Engineer: The N-terminal methionine of L-dopachrome isomerase, from Sedentaria, lies within the site for this antibody Fv.

The target is: MPQFIINTNVPKAEIPPNMMAEVSELVSKLVGKPETYVATHVLPDQLMTFGGTTGRCALCTLYCIGKIGQEENKRYTAALMEKINRELKIDVDRMYIYYVDQERANVGWNGTTFA

The starting design is: VH: QVQLQQSGPELVRPGVSVKISCKGSGYTFPNNEWHWVKQSHAKSLEWIGVFREHSNKTNYNQKFKGRATMTVDKSSSTAYMELARLTSEDSAIYYCARYEYDEYTDRLFVYWGQGTSVTVSS VL: DIVLTQSPASLAVSLGQRATISCRASESEDDYIELSINWFQQKPGQPPKLLISATDKLESGVPARFIGSGSGTDFSLNIHPVEEDDTAMYFCQQYDFFPGTFGGGTKLEIK

The predicted pose of the binder on its target:
């Protein structure tokens, strides 16, 4: 199930109010799953470094049941980093996105799993 | 099984509005999408817009924005599409379609109404 | 808008042979979203029926002789062997880019 999590040292007050709604729609279109299943989460104000410095940075994870692969992840990385750069002013070489291909049996929702 | 029943044919004059209904039953997935599609006499299909039940969000084809209005009455399981300021170019068959996505099997199901003929004549 | 160009506009195929219908998409300035194609069959006086979703996923109750394929901007529907019941209009559709669009249609006739 699509879950996109952004950890960043950007202050909460600087997070655009519509950003997470726009990211939710983008994730839905990128992975090709209904937005009904998409969850997005930004964690601002984090104690972080990247390359040994404290300038703006992000550590992100995209979880999904399927739709994760070598070529797909390149497309996702380009789109998601462009969005984060525009919204949070974080350089694309100061972000990581980790991709997790979930097993259906390991994802619970609506009182059961997707198995 | 999913069934969609549309309202009957409309014969109207230019400049008026029509409101087409689409009553659904038998859903497997209650929170899904309603699409509206125009089929002109040249047999071409043109997407009008989508209403998403989970969020009540809509998206309209720009060609119809400001003239088409889609609504859903969830208590009666009825979708509506109202098209305003009709011209002879709006004479067509209008379909509702329900797109149901099954995440457990990664399958799409699309169910169509029987179509509503709209004739605009002077 | 993504323009879907179907070819041929009309096709006559002998019973038992192969029918191939092409759907080519215009290029988008936004390359992040991978295009996929749904295929619909429409018989006279009937609404469309979904045959193939997500380019190559055969829908429940649709015979395996319908095969969708393609990627990028070039997609196809193959029907083999063609049967008499396959006489219909065929439409491709995309909904990955807004607005959703349909191809112009291909009329398949059985000789």
């Amino acid at each position: 199930m699509p879950q996109f999590i952004i950890n960043t040292n950007v202050p909460k007050a600087e997070i655009p109010p519509n950003m997470m709604a726009e990211v939710s729609e983008l994730v839905s279109k990128l992975v090709g799953k209904p937005e009904t299943y998409v969850a997005t989460h930004v964690l601002p104000d984090q104690l972080m470094t990247f390359g040994g410095t404290t300038g703006r940075c992000a550590l992100c994870t995209l979880y999904c049941i399927g739709k994760i692969g070598q070529e797909e992840n390149k497309r996702y990385t380009a789109a998601l980093m462009e969005k984060i750069n525009r919204e949070l002013k974080i350089d694309v070489d100061r972000m990581y996105i980790y991709y997790v291909d979930q097993e259906r049996a390991n994802v619970g929702w609506n009182g059961t799993t997707f198995a | 099984q999913v069934q969609l029943q549309q309202s009957g044919p409309e014969l109207v004059r230019p400049g008026v509005s029509v409101k087409i209904s689409c009553k659904g039953s038998g859903y497997t997935f209650p929170n899904n999408e309603w699409h509206w599609v125009k089929q002109s006499h040249a047999k071409s299909l043109e997407w009008i817009g989508v209403f998403r039940e989970h969020s009540n969000k809509t998206n309209y084809n720009q060609k119809f924005k400001g003239r088409a209005t889609m609504t859903v009455d969830k208590s009666s399981s009825t979708a509506y599409m109202e098209l305003a300021r009709l011209t002879s170019e709006d004479s067509a068959i209008y379909y509702c379609a329900r797109y149901e996505y099954d995440e457990y099997t990664d399958r799409l199901f699309v169910y169509w109404g029987q179509g509503t003929s709209v004739t605009v004549s002077s | 808008d993504i323009v879907l160009t179907q070819s041929p506009a009309s096709l006559a195929v002998s019973l038992g042979q192969r029918a191939t219908i092409s759907c080519r998409a215009s290029e988008s300035e936004d390359d992040y979203i991978e295009l996929s194609i749904n295929w619909f069959q429409q018989k006279p006086g009937q609404p469309p029926k979904l045959l193939i979703s997500a380019t190559d996923k055969l829908e429940s109750g649709v015979p395996a002789r319908f095969i969708g394929s393609g990627s990028g901007t070039d997609f196809s529907l193959n029907i083999h062997p063609v049967e008499e019941d396959d006489t219909a209009m065929y439409f491709c559709q995309q909904y990955d880019f807004f607005p959703g669009t349909f191809g112009g249609g291909t009329k398949l006739e059985i000789k």

How do they meet?

Analyst: The structures are predictions, and every outcome is computed from their interfaces rather than measured. H: and L: mark the antibody's heavy and light chains, numbered sequentially; target residues have no prefix. In CDR-H3, H:Glu103 lies against Met1, Tyr37 and Phe114 and forms a salt bridge with Lys33. CDR-H2 faces acidic Glu25 and Glu35, while CDR-L1 meets the helix carrying Arg75.

Engineer: What does H:Lys57→Tyr + L:Tyr32→Val + L:Ile33→Trp do?

Analyst: It ranks far lower than the start. Originally, H:Lys57 pairs with Glu25 and Glu35, L:Tyr32 covers Ala78, Ala79 and Glu82, and L:Ile33 meets Lys29. Lost charge and altered shape may both matter, but the variant cannot be placed reliably.

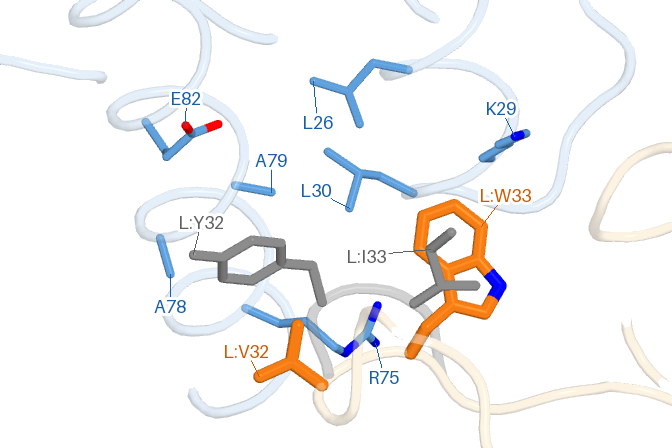
L:Tyr32→Val + L:Ile33→Trp near Lys29, Arg75 and Ala79, with old side chains gray, new ones orange and target residues blue. Each close-up shows one of several predicted models, with close polar atoms joined by dashes; the text counts only contacts that most of the models share.

Engineer: And H:Ser55→Asn + H:Tyr101→Trp + H:Asp106→Glu?

Analyst: This is predicted to bind better and becomes the best design so far. H:Asp106 only grazes a basic patch, whereas the longer glutamate forms salt bridges with Lys33 and Arg104. H:Trp101 keeps tyrosine's contacts with Pro34 and Tyr37, and H:Asn55 just reaches Glu35, which H:Lys57 releases. Glutamate's reach plausibly helps, though no replacement is isolated.

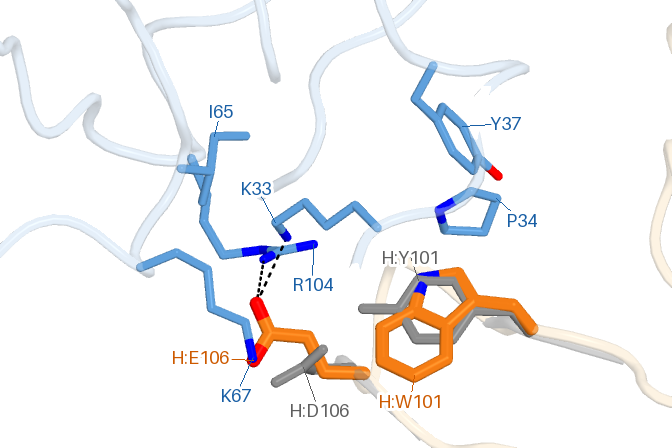
H:Tyr101→Trp + H:Asp106→Glu beside Lys33, Pro34, Tyr37 and Arg104.

Engineer: How about H:Lys57→Val + H:Tyr104→Ser + L:Ile33→Val + L:Glu34→Tyr?

Analyst: It ranks lower and is dropped. Serine gives up H:Tyr104's packing against Phe114, and L:Tyr34 touches Arg75 without glutamate's salt bridge; either loss could matter. L:Val33 still meets Lys29, while H:Val57 loses only a faint contact with Glu25.

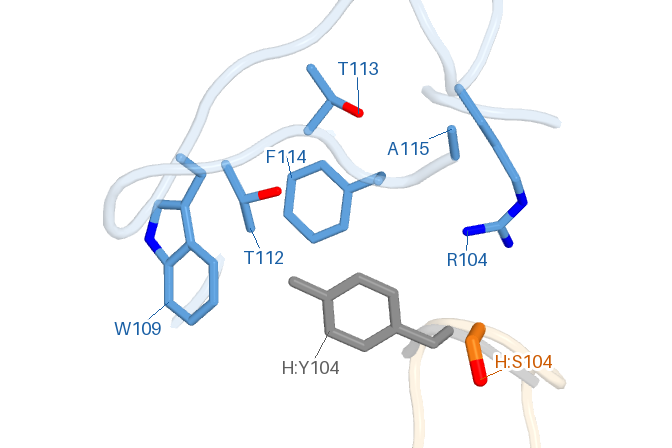
H:Tyr104→Ser beside Arg104, Thr113 and Phe114.

Engineer: What follows from H:Trp101→Gly + H:Tyr104→Ile + L:Asp31→Gly + L:Ile33→Leu?

Analyst: These replacements are predicted to weaken binding greatly. They remove the rings lying against Pro34, Tyr37 and Phe114 and alter CDR-L1 near Arg75 and Lys29. Glycines may also loosen the loops, but no dependable arrangement emerges to show new contacts.

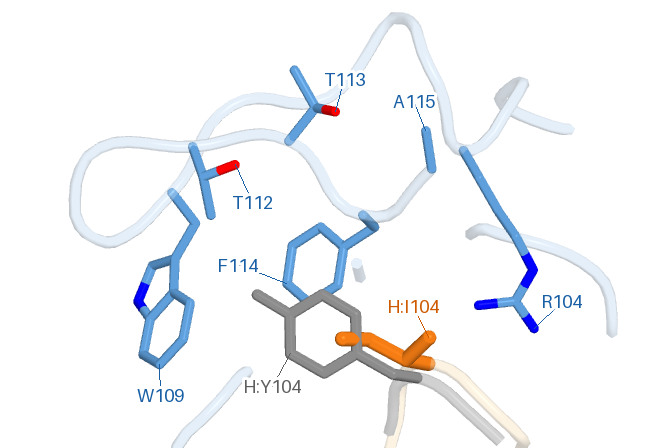
H:Tyr104→Ile with Trp109, Thr113 and Phe114.

Engineer: What about H:Asn31→Asp + H:Asn32→Val + H:Phe109→Tyr?

Analyst: The design ranks higher, and all three carry forward. In CDR-H1, H:Asn31 only brushes Thr36, whereas aspartate hydrogen-bonds to it and rests against Pro34. A carboxylate is a good acceptor for threonine's hydroxyl. H:Pro30 also gains contact with Trp109. The other replaced positions make no lasting target contact but could contribute indirectly.

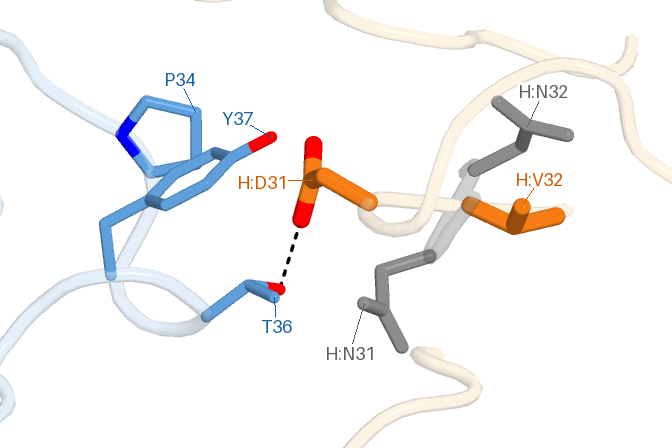
H:Asn31→Asp + H:Asn32→Val near Pro34, Thr36 and Tyr37.

Engineer: And H:Trp101→Val + H:Tyr104→Ile + H:Glu106→Gln?

Analyst: That is predicted to bind far worse. Branched side chains replace the rings against Pro34 and Phe114, and neutral glutamine cannot keep the salt bridges to Lys33 and Arg104. These are plausible causes, though the new contacts are too uncertain to describe.

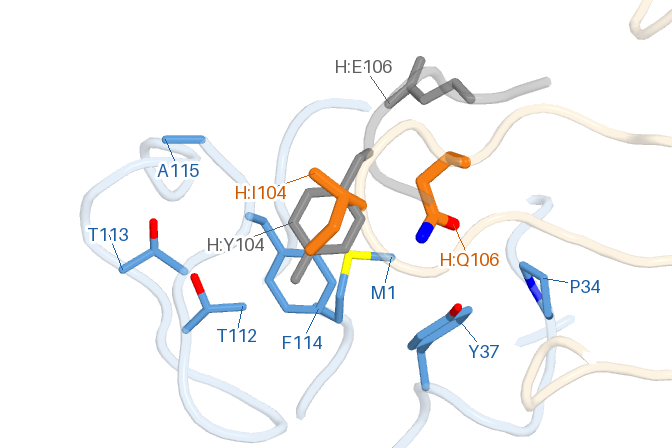
H:Tyr104→Ile + H:Glu106→Gln with Met1, Tyr37 and Phe114.

Engineer: How does H:Pro30→Gly + H:His54→Asn + H:Glu106→Phe + L:Asp31→Ile fare?

Analyst: It ranks far lower. Beforehand, H:Pro30 meets Trp109, H:His54 lies against Glu35 and Thr36, and L:Asp31 skims Arg75. Nonpolar phenylalanine seems ill suited to H:Glu106's basic partners, but the variant has no trustworthy placement to confirm that.

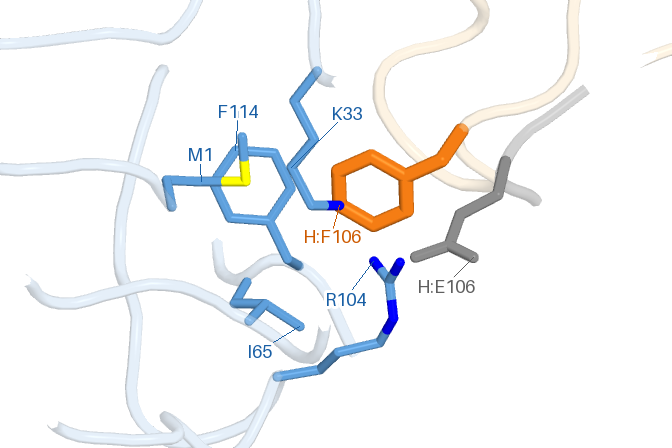
H:Glu106→Phe, overlaid on the earlier design's pose, near Lys33, Ile65 and Arg104.

Engineer: What of H:Lys57→Asn + H:Trp101→Ile + L:Tyr32→Trp?

Analyst: Predicted binding is much worse. The replacements remove the charge paired with Glu25 and the ring against Pro34, and enlarge the ring over Ala78 and Ala79. Any could be responsible, and the new geometry is unresolved.

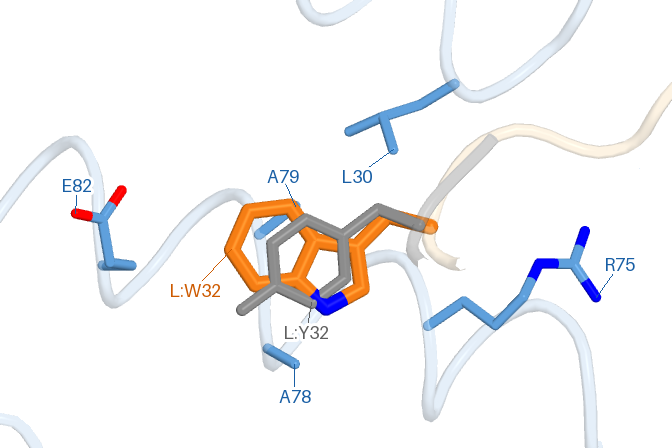
L:Tyr32→Trp beside Arg75, Ala78, Ala79 and Glu82.

Engineer: And H:Asp31→Thr + H:His54→Leu + H:Tyr104→Ile + H:Glu106→Asp?

Analyst: This ranks far lower. H:Thr31 trades contacts with Pro34 and Thr36 for a hydrogen bond to Tyr37, H:Leu54 loses Glu35, and H:Ile104 leaves Thr113 and Phe114. H:Asp106 pairs with Lys33 but not Arg104, which also loses its salt bridge to H:Glu103. The losses probably add up.

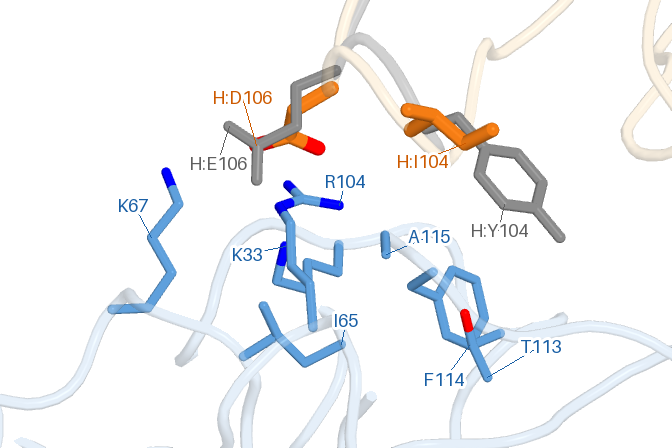
H:Tyr104→Ile + H:Glu106→Asp near Lys33, Arg104 and Phe114.

Engineer: What does H:Arg107→Thr + L:Leu35→Ile + L:Glu59→Gln + L:Pro99→Thr do?

Analyst: It is predicted to strengthen binding greatly and becomes the best design so far. None of these CDR positions holds a target contact before or after, so their own contacts cannot explain it. Elsewhere, H:Arg52 takes over Glu25 from H:Lys57 and also pairs with Glu35, while L:Phe97 gains Gly32. The loops may settle differently, presenting other side chains better.

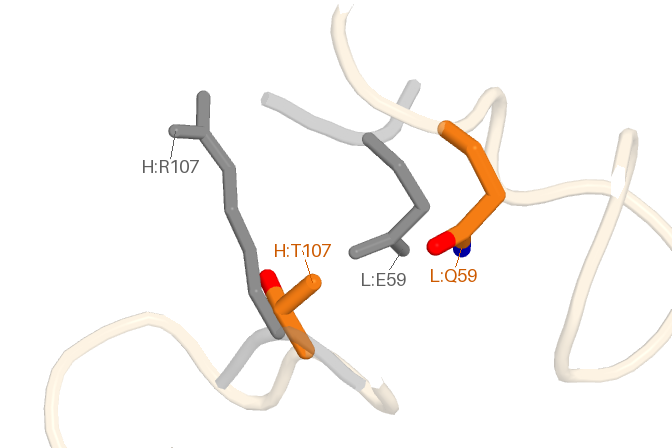
H:Arg107→Thr + L:Glu59→Gln, with no target residue near enough to draw.

Engineer: How about H:Glu106→Asp + L:Tyr32→Phe + L:Phe97→Leu?

Analyst: It ranks far lower than the best design so far. Both light-chain positions keep their partners, but the shorter H:Asp106 loses Lys67. The salt bridges from H:Glu103 to Arg104 and H:Arg52 to Glu25 also go, although H:Lys57 regains Glu25. Reduced reach may contribute, but the contacts only partly explain so large a fall.

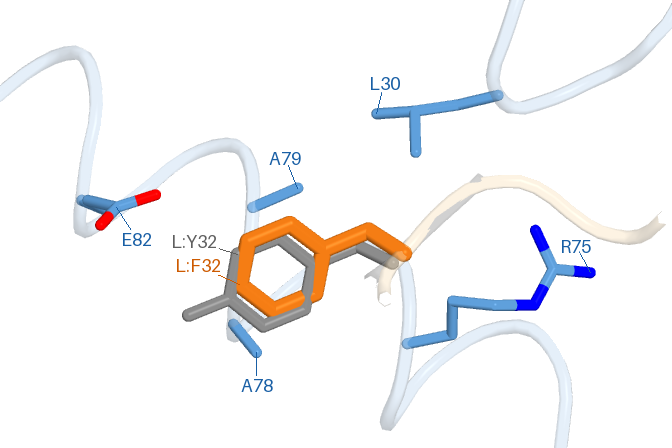
L:Tyr32→Phe beside Arg75, Ala78 and Ala79.

Engineer: And H:Pro30→Asp + H:Asp31→Glu + L:Tyr32→Phe + L:Phe98→Trp?

Analyst: The design is predicted to bind far worse. In CDR-L3, L:Phe98 nestles among Glu25, Ser28, Lys29 and Glu35, whereas tryptophan, perhaps too bulky, scarcely reaches Lys29. The other replaced positions largely keep their contacts, but H:Arg52 loses its salt bridge to Glu25 and H:His54 leaves Glu35.

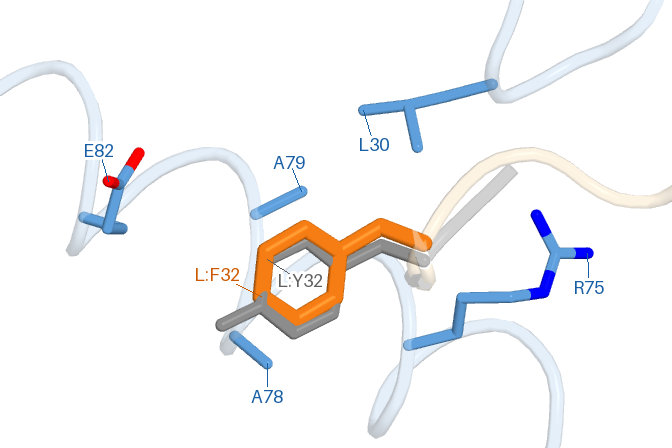
L:Tyr32→Phe with Leu30, Arg75, Ala78 and Ala79.

Engineer: What happens with H:Tyr104→Trp + L:Tyr32→Pro + L:Phe98→Asp?

Analyst: It ranks much lower. H:Trp104 preserves the contacts with Thr113 and Phe114. L:Pro32 loses Ala78 and the backbone hydrogen bond to Arg75, while L:Asp98 forms a salt bridge with Lys29 but gives up the ring's other partners. That pairing may be a poor exchange for broad packing.

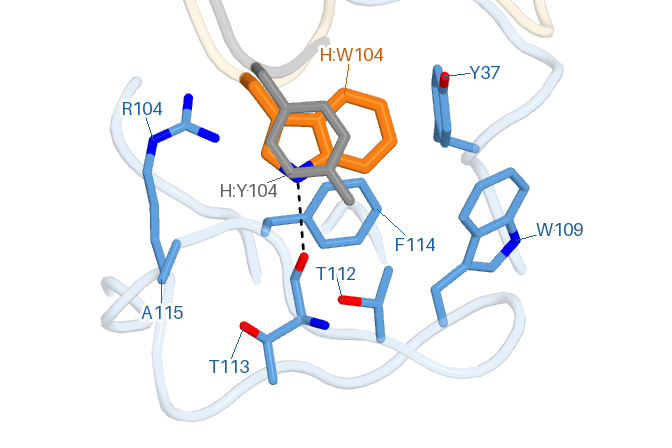
H:Tyr104→Trp near Arg104, Thr113 and Phe114.

Engineer: And H:Pro30→Leu + H:Tyr104→Phe + H:Glu106→His + L:Phe98→Leu?

Analyst: Together they are predicted to weaken binding sharply. H:Leu30 leaves Trp109, and L:Leu98 retains only Lys29. H:Phe104 still meets Phe114 but lacks the hydroxyl that bonds to Thr113's backbone. H:His106 loses Lys67 and offers Lys33 and Arg104 hydrogen bonds in place of salt bridges, probably a poorer match for their charge.

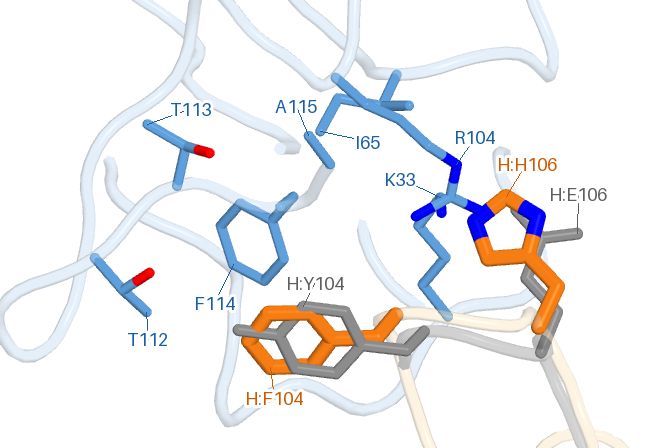
H:Tyr104→Phe + H:Glu106→His beside Lys33, Arg104, Thr113 and Phe114.

Engineer: What about H:Tyr104→Thr + L:Phe97→Glu + L:Phe98→Asp?

Analyst: This ranks far lower. H:Thr104 loses Thr113 and Phe114. L:Glu97 leaves Gly32, Lys33 and Pro34, gaining hydrogen bonds to Ser28 and Glu35's backbone but approaching Glu35's negative charge. L:Asp98 keeps only Lys29, and H:Arg52 loses its salt bridges. Lost packing and repulsion are both plausible causes.

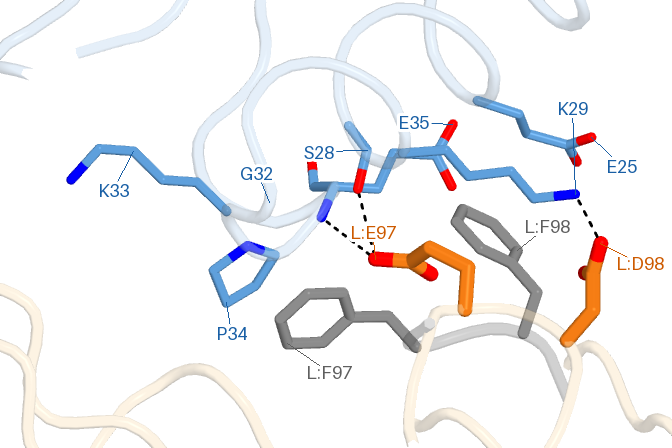
L:Phe97→Glu + L:Phe98→Asp among Glu25, Ser28, Lys29 and Glu35.

Engineer: Which design ranks highest overall?

Analyst: The one combining H:Ser55→Asn + H:Tyr101→Trp + H:Asp106→Glu, then H:Asn31→Asp + H:Asn32→Val + H:Phe109→Tyr, then H:Arg107→Thr + L:Leu35→Ile + L:Glu59→Gln + L:Pro99→Thr. It is predicted to bind far better than the start, with a confidently modelled interface.

Its sequence is: VH: QVQLQQSGPELVRPGVSVKISCKGSGYTFPDVEWHWVKQSHAKSLEWIGVFREHNNKTNYNQKFKGRATMTVDKSSSTAYMELARLTSEDSAIYYCARYEWDEYTETLYVYWGQGTSVTVSS VL: DIVLTQSPASLAVSLGQRATISCRASESEDDYIEISINWFQQKPGQPPKLLISATDKLQSGVPARFIGSGSGTDFSLNIHPVEEDDTAMYFCQQYDFFTGTFGGGTKLEIK

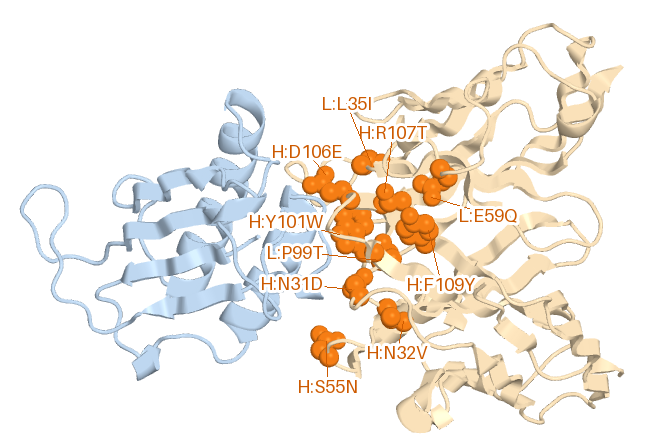
The whole final complex, with the target pale blue, the binder pale orange and side chains differing from the start as orange spheres.

Engineer: What does this target want from a binder?

Analyst: The predictions favor matched charges: glutamates at H:103 and H:106 for the patch of Lys33, Lys67 and Arg104, L:Glu34 for Arg75, and H:Arg52 for Glu25 and Glu35. Hydrogen bonds join H:Asp31 to Thr36, and H:His54 and H:Asn55 to Glu35.

They also favor aromatic packing: H:Trp101 against Pro34 and Tyr37, H:Tyr104 against Phe114, L:Tyr32 over Ala78 and Ala79, L:Phe97 along Gly32 to Pro34, and L:Phe98 beside Ser28 and Lys29. Loop positions outside the contact surface are worth varying too.

They argue against shortening or neutralizing H:Glu106, swapping those rings for small or acidic side chains, and resizing L:Phe98. Because the replacements come in groups, each preference remains an inference.